Designing a minibinder for a Georgenia anti-anti-sigma factor

How can a small protein cover an oily surface that is bordered by charges? This site on an anti-anti-sigma factor from Georgenia mixes leucine, valine and phenylalanine with serine, threonine, aspartate and arginine. A binder must shield the hydrocarbon from water without stranding polar groups or crowding its partner.

Target sequence: MRLRRCDGCVRLELGGEVDALMEQALEQAVTEARTGDLPVEVDTRAVTFMDSLALTSLARLAVGQHTAVFVDPPDLVRFLLDVTRLGEVVQIRETGTGTATATT

The starting binder has 63 residues in three helices: SEEEYEEAIKVLEERMEKGLPKLSKKQQKFVKERAQKFIEEFVENAIKQGLVSSYAELLKFLN

Folding the sequences together gives this model.
Amino acid sequence: MRLRRCDGCVRLELGGEVDALMEQALEQAVTEARTGDLPVEVDTRAVTFMDSLALTSLARLAVGQHTAVFVDPPDLVRFLLDVTRLGEVVQIRETGTGTATATT
Amino acid sequence: SEEEYEEAIKVLEERMEKGLPKLSKKQQKFVKERAQKFIEEFVENAIKQGLVSSYAELLKFLN
């Protein structure tokens, strides 16, 4: 897991299985990103699975500020977001040209 | 409350089954091995993490 600053955003890069062992570090990274008052982009391209606690923790970021965006989530992550309906709470951005993330 | 918990579990199970055919067969097997734990933990964590305040509220969110 890696947290990076980008052009006008904070990027949280996740990979592999995101589980309870990573939960504390994940919440710390989320809190630091929110303190910076920048939009947060969650890159889940390398994620093979995400447990419910990790998914919920990321969703809480979006619900509170509407600034967390999942960028090109893989099919499995999209599936989990759809099953839990958290996909209606978070923003999903596809890197297709000219796509703007709509606000709800 | 226990009835609402079990109903939330059923709703999530149905949604998971509905969505599974969209995944590859390898991914479907991977998800099926983890589905029950994921669903049970989500229902419990939704309250513990403050997403909803009760199982009834969770059911309303899922519907």

All structures and binding effects here are computed estimates, untested by experiment. Each design is made from and compared with the reference, meaning the best design so far. Mutations always belong to the binder, and target residues are identified as such.

1. What happens with L23K+F61L? Predicted binding is essentially unchanged. Lysine 23 keeps the leucine's contact with target F79 but leaves D75 and L76, and the smaller residue 61 only grazes target R85, L86 and V89. New hydrogen bonds from binder S24 and Q27 to target D75 may offset the lost packing. The starting design remains the reference.

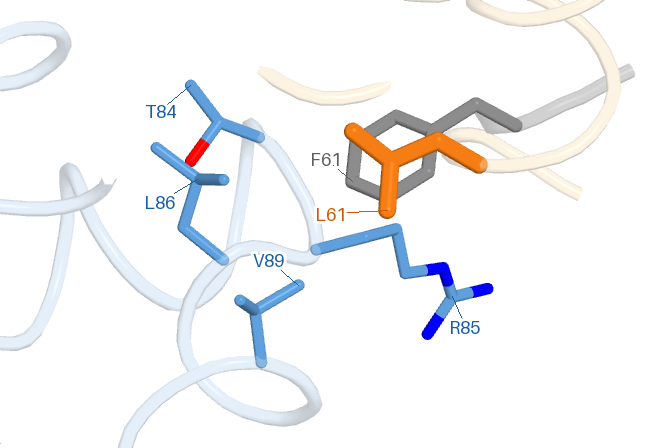
F61L is shown by target T84, R85, L86 and V89, with the old side chain gray, the new one orange and target residues blue, as in all close-ups. Dashes in these pictures mark polar contacts in a single prediction; only those that persist from model to model count as bonds in the text.

2. How does R15W+G19M+F38Y+N45M fare? It is predicted to diminish binding greatly, and the model finds no reliable placement for the binder. In the reference, R15 hydrogen-bonds to the backbone of target D82 and V83, N45 hydrogen-bonds to target S52, and F38 nestles against target L80 and T84. Disturbing these together could be costly, but no single mutation can be blamed.

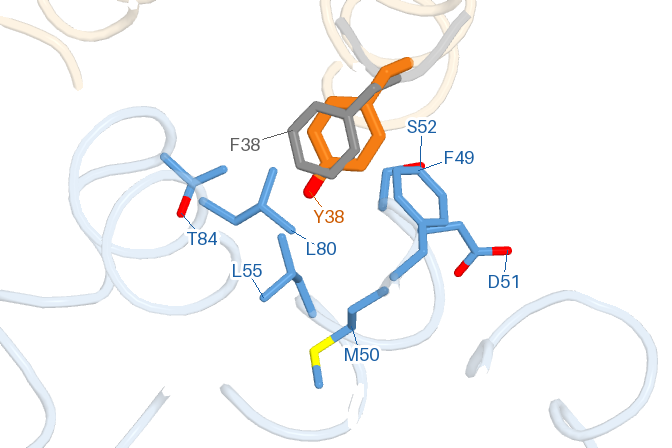
F38Y is shown among target F49, D51, S52, L80 and T84.

3. What does L20A+Q49E do? It leaves predicted binding about the same, so neither mutation is kept. Glutamate 49 turns a hydrogen bond with target R60 into a salt bridge, but also sits near the like charge of target E23. Alanine 20 gives up most of the leucine's contact with target F79. These gains and losses may cancel.

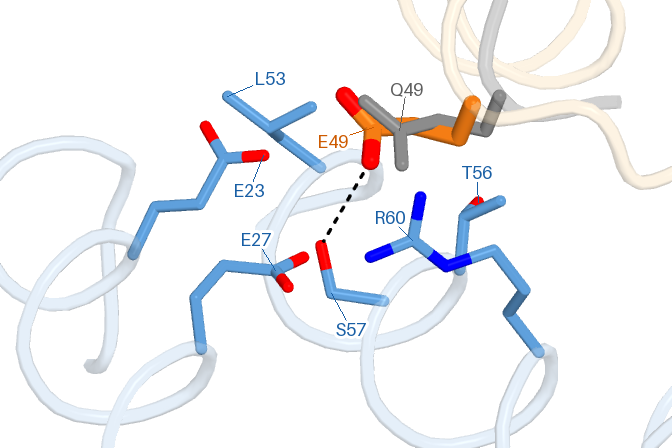
Q49E is shown with target E23, L53, T56 and R60.

4. What comes of L12F+E41F+L51Y+L62F? Predicted binding is reduced. Phenylalanine 12 reaches target T84 as well as V83, tyrosine 51 shifts from target L86 to A59 and V63, and an acid near target D51 is removed from position 41. However, binder F42 loses its packing and backbone hydrogen bond with target S52, and residue 62 loses its bond to target R85. The added rings may displace useful contacts.

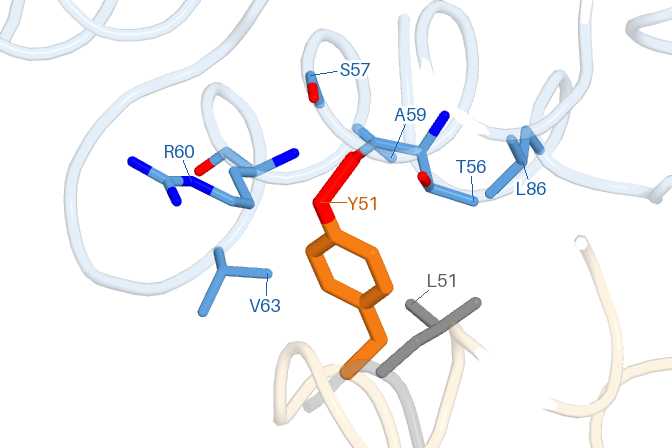
L51Y is shown near target A59, V63 and L86.

5. Where does A8V+G19A+V31S+E41G lead? It is predicted to boost binding greatly and becomes the reference. Alanine 19 rests on target F79, which glycine hardly reached, and serine 31 retains contact with that ring. Glycine 41 removes a negative charge near target D51, plausibly easing repulsion, while position 8 stays off the interface. Binder R15 and K22 also gain salt bridges to target D82. The four mutations arrive together, so their shares of the gain are unknown.

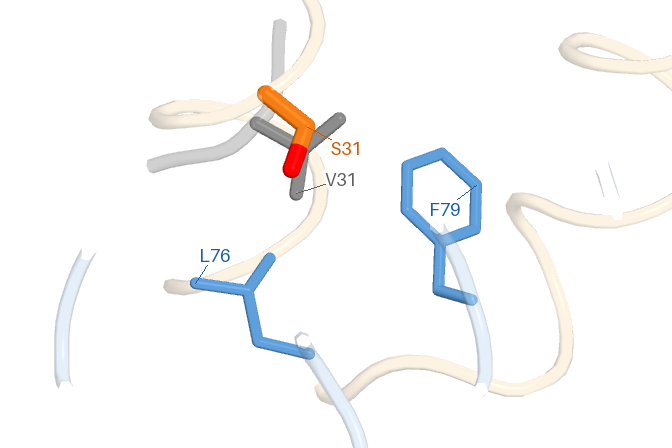
V31S is shown beside target L76 and F79.

6. What follows from L12F+Q49D? Predicted binding falls sharply. Glutamine 49 lay across target L53, T56 and R60 and hydrogen-bonded to S57. The shorter aspartate bonds to target T56 but loses that packing and carries its charge close to target E27. Phenylalanine 12 again extends to target T84, which binder F38 now leaves, so either mutation could contribute.

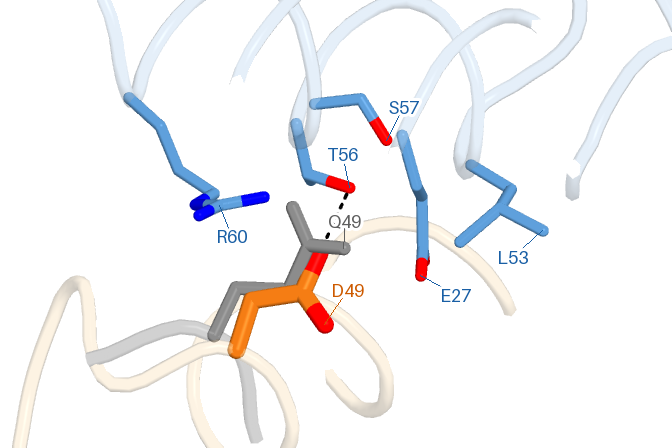
Q49D is shown with target E27, L53, T56, S57 and R60.

7. How about A19K+F30I+S31V+A46V? The combination is predicted to diminish binding. Lysine 19 forms a salt bridge with target D82 and touches V83, but binder R15 loses its own salt bridge and packing there, so one basic residue seems merely to displace another. Isoleucine 30 hardly reaches target F49, which the phenylalanine packed against. The two valines add no contacts.

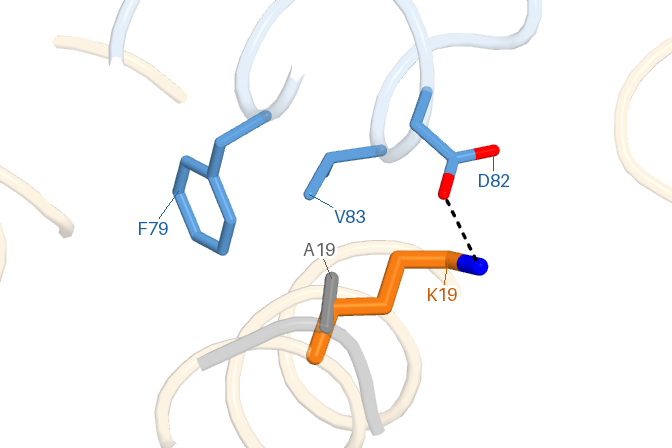
A19K is shown against target F79, D82 and V83.

8. What is the effect of M16F+F30E? Predicted binding holds roughly steady, and the reference stays. Phenylalanine 16 covers target F79 and V83 as methionine did, while glutamate 30 lets go of target F49. This suggests that the contact made by position 30 is dispensable, although the two mutations could be compensating for each other.

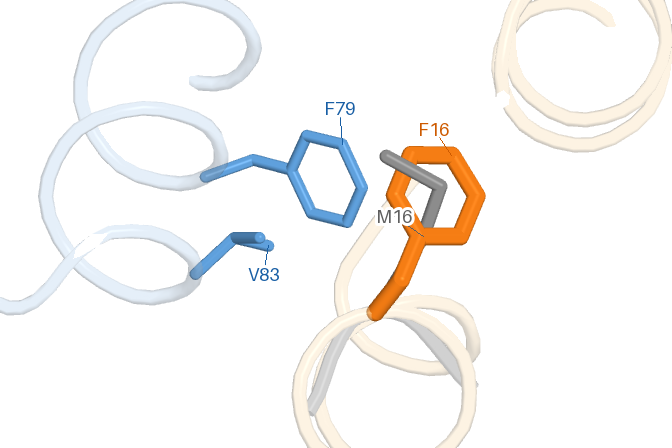
M16F is shown next to target F79 and V83.

9. What results from E4D+K22R? Predicted binding is improved, and both mutations join the reference. Neither new residue makes a lasting contact with the target, and the salt bridge from position 22 to target D82 actually disappears. The contacts do not explain this gain, which might arise within the binder itself.

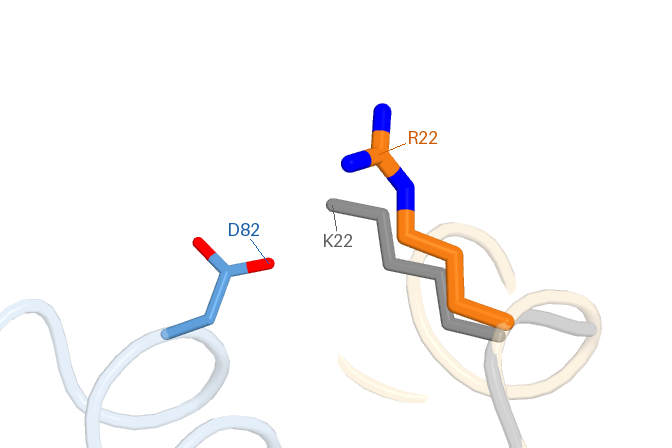
K22R is shown with target D82.

10. What does M16F+S31V bring? It is predicted to diminish binding severely. Both positions keep their partners, target F79 and V83 for residue 16 and target F79 for residue 31, so the contacts offer no explanation. Since M16F was tolerated in design 8, suspicion falls on the valine, though that comparison involves a different background.

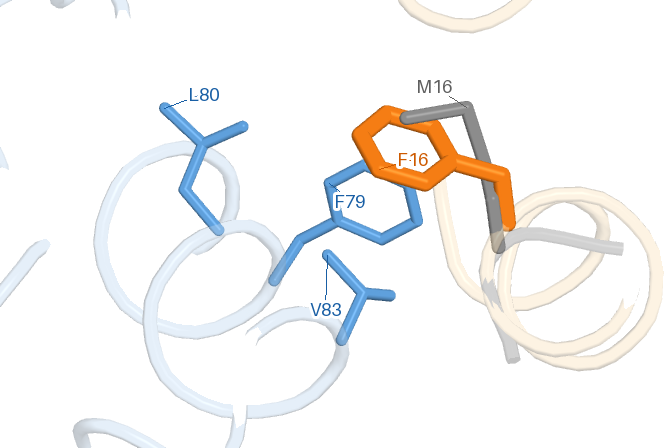
M16F is shown with target F79, L80 and V83.

11. And V11A+S31V? Here predicted binding is greatly reduced. Position 11 is off the interface before and after, and valine 31 still meets target F79. Elsewhere, binder L23 gains contact with target L76 while binder F61 loses target L86. Valine branches close to the backbone, so it might alter how the binder's helix settles beside the target's ring.

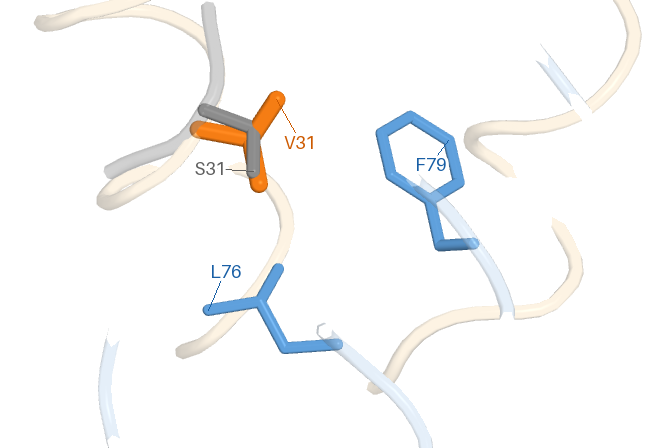
S31V is shown alongside target L76 and F79.

12. How does Q27I+S31I+F42S+Q49M compare? Predicted binding drops steeply. Isoleucine 31 adds contact with target L76, and methionine 49 spreads across target L53, T56, S57 and R60 but gives up the hydrogen bond to R60. Position 27 remains peripheral. Serine 42 abandons the phenylalanine's packing on target T56, T84 and L86 and its backbone bond to S52, a loss that extra hydrocarbon elsewhere may be unable to repay.

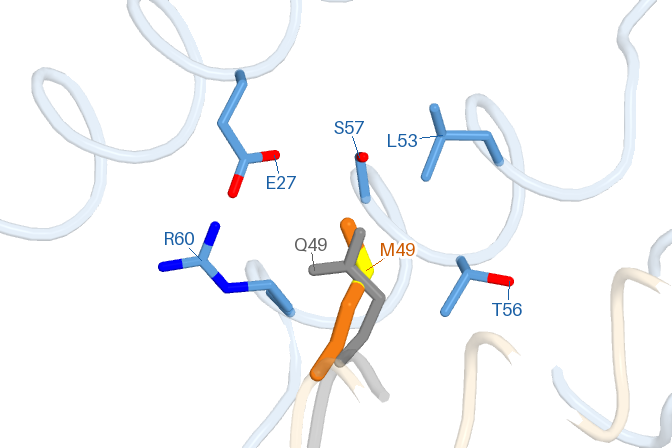
Q49M is shown with target L53, T56, S57 and R60.

13. What changes with L12A+Q49N+F61M+N63V? Predicted binding is reduced. Alanine 12 scarcely reaches target V83, and asparagine 49 hydrogen-bonds to target T56 instead of R60. Methionine 61 loses the ring's packing on target L86 and V89, and binder residues 61 to 63 all lose their backbone hydrogen bonds with target R85. Several parts of the interface appear to loosen at once.

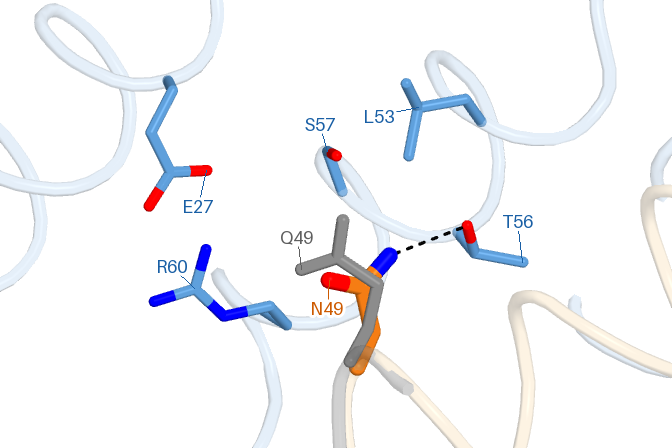
Q49N is shown near target L53, T56 and R60.

14. What becomes of A19L+L23F+F30Y+F42K? The design is predicted to bind far more weakly, and its position on the target is too uncertain to assign contacts. The mutations enlarge two residues next to target F79 and put a charge where F42 packed on target T56, T84 and L86. Crowding and the cost of burying a lysine are both possible causes.

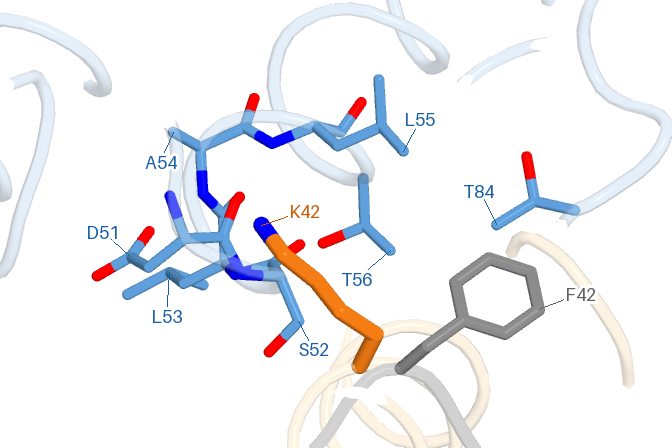
F42K, with the variant laid onto the reference's pose, is shown near target S52, L55, T56 and T84.

15. How does binding respond to L12F+R34H+F61L+L62K? The prediction is a large decline. Phenylalanine 12 trades target V83 for T84, and histidine 34 loses target F49. Residues 61 and 62 now only brush the region around target R85, without their backbone hydrogen bonds. As in design 6, L12F coincides with binder F38 leaving target T84, hinting that the two rings compete for space.

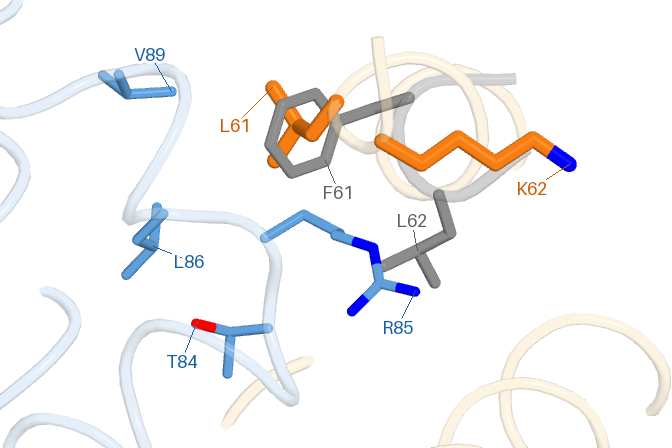
F61L and L62K are shown by target T84, R85, L86 and V89.

16. What about S31V+K32R? This pair is predicted to diminish binding greatly. Position 32 keeps its positive charge and has no lasting target contact, valine 31 still touches target F79, and binder F30 gains target L76. These contacts do not account for the loss, but the mildness of the accompanying mutation strengthens the case against valine 31.

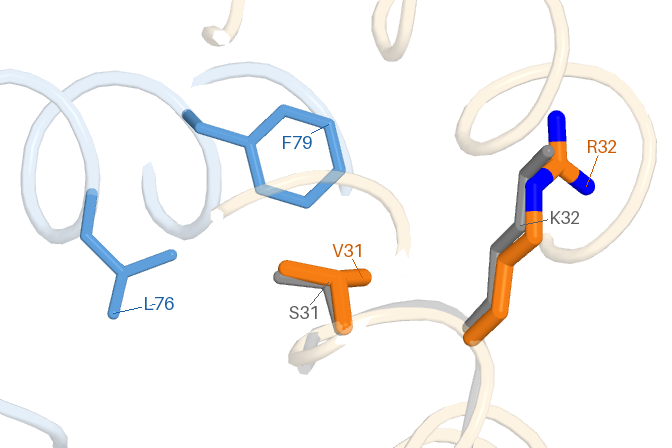
S31V and K32R are shown with target L76 and F79.

17. What does S31V+I39L yield? Predicted binding is much weaker. Leucine 39 just brushes target V83, and residue 31 stays against target F79. As in design 11, binder L23 gains target L76 while binder F61 loses target L86, which could reflect a small shift of the whole binder.

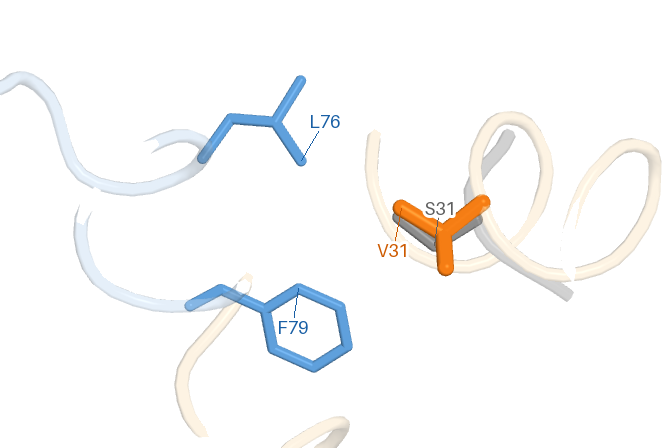
S31V is shown near target L76 and F79.

18. Where does E7K+F30I+S31V+Q49S leave the binder? Its predicted binding is sharply reduced. Serine 49 still touches target R60 but loses the hydrogen bond to it and the packing on target L53. Isoleucine 30 retreats from target F49, and lysine 7 lies off the interface. Binder R34 gains a salt bridge to target E17, evidently too little to compensate. With valine 31 also present, the loss cannot be assigned to position 49 alone.

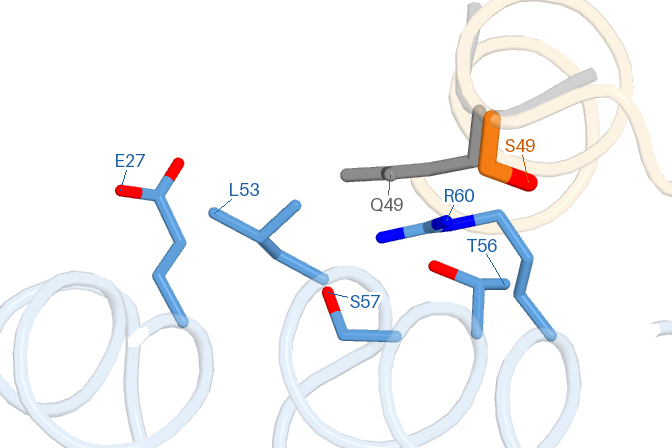
Q49S is shown with target L53, T56 and R60.

The best design overall is design 9, which carries E4D+A8V+G19A+K22R+V31S+E41G. It has a confidently modeled interface and is predicted to bind far better than the starting design.

Final sequence: SEEDYEEVIKVLEERMEKALPRLSKKQQKFSKERAQKFIEGFVENAIKQGLVSSYAELLKFLN

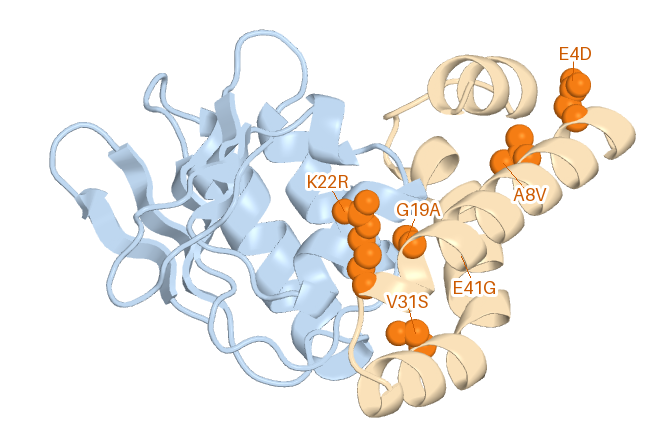
The final complex is shown with the target pale blue, the binder pale orange and the side chains that differ from the start as orange spheres.

What, then, does this target want? The predictions favor closely fitted nonpolar cover over target F79 and V83, supplied by binder L12, M16, A19, L20 and L23, with a small serine at position 31. Every design that replaces that serine with valine or isoleucine has weaker predicted binding, although none changes it alone. The favored designs also keep phenylalanines at 38 and 42 to cover target L80, T84 and L86. Binder F61 extends this cover to target V89, though leucine is tolerated there in one combination.

Around this core, the predictions favor polar groups with the reach to meet their partners: binder R15 at target D82 and V83, N45 at target S52, and Q49 at target R60, along with backbone hydrogen bonds between the binder's tail and target R85. Glutamate, which matches glutamine's length, is the only replacement at 49 found in a design that holds its ground.

The same models argue against an acid at binder position 41 near target D51, a ring at 12, a branched side chain at 31, a small or charged residue at 42, and a shortened side chain at 49. These preferences are inferred from combined mutations, but together they favor a good fit over added bulk or extra salt bridges.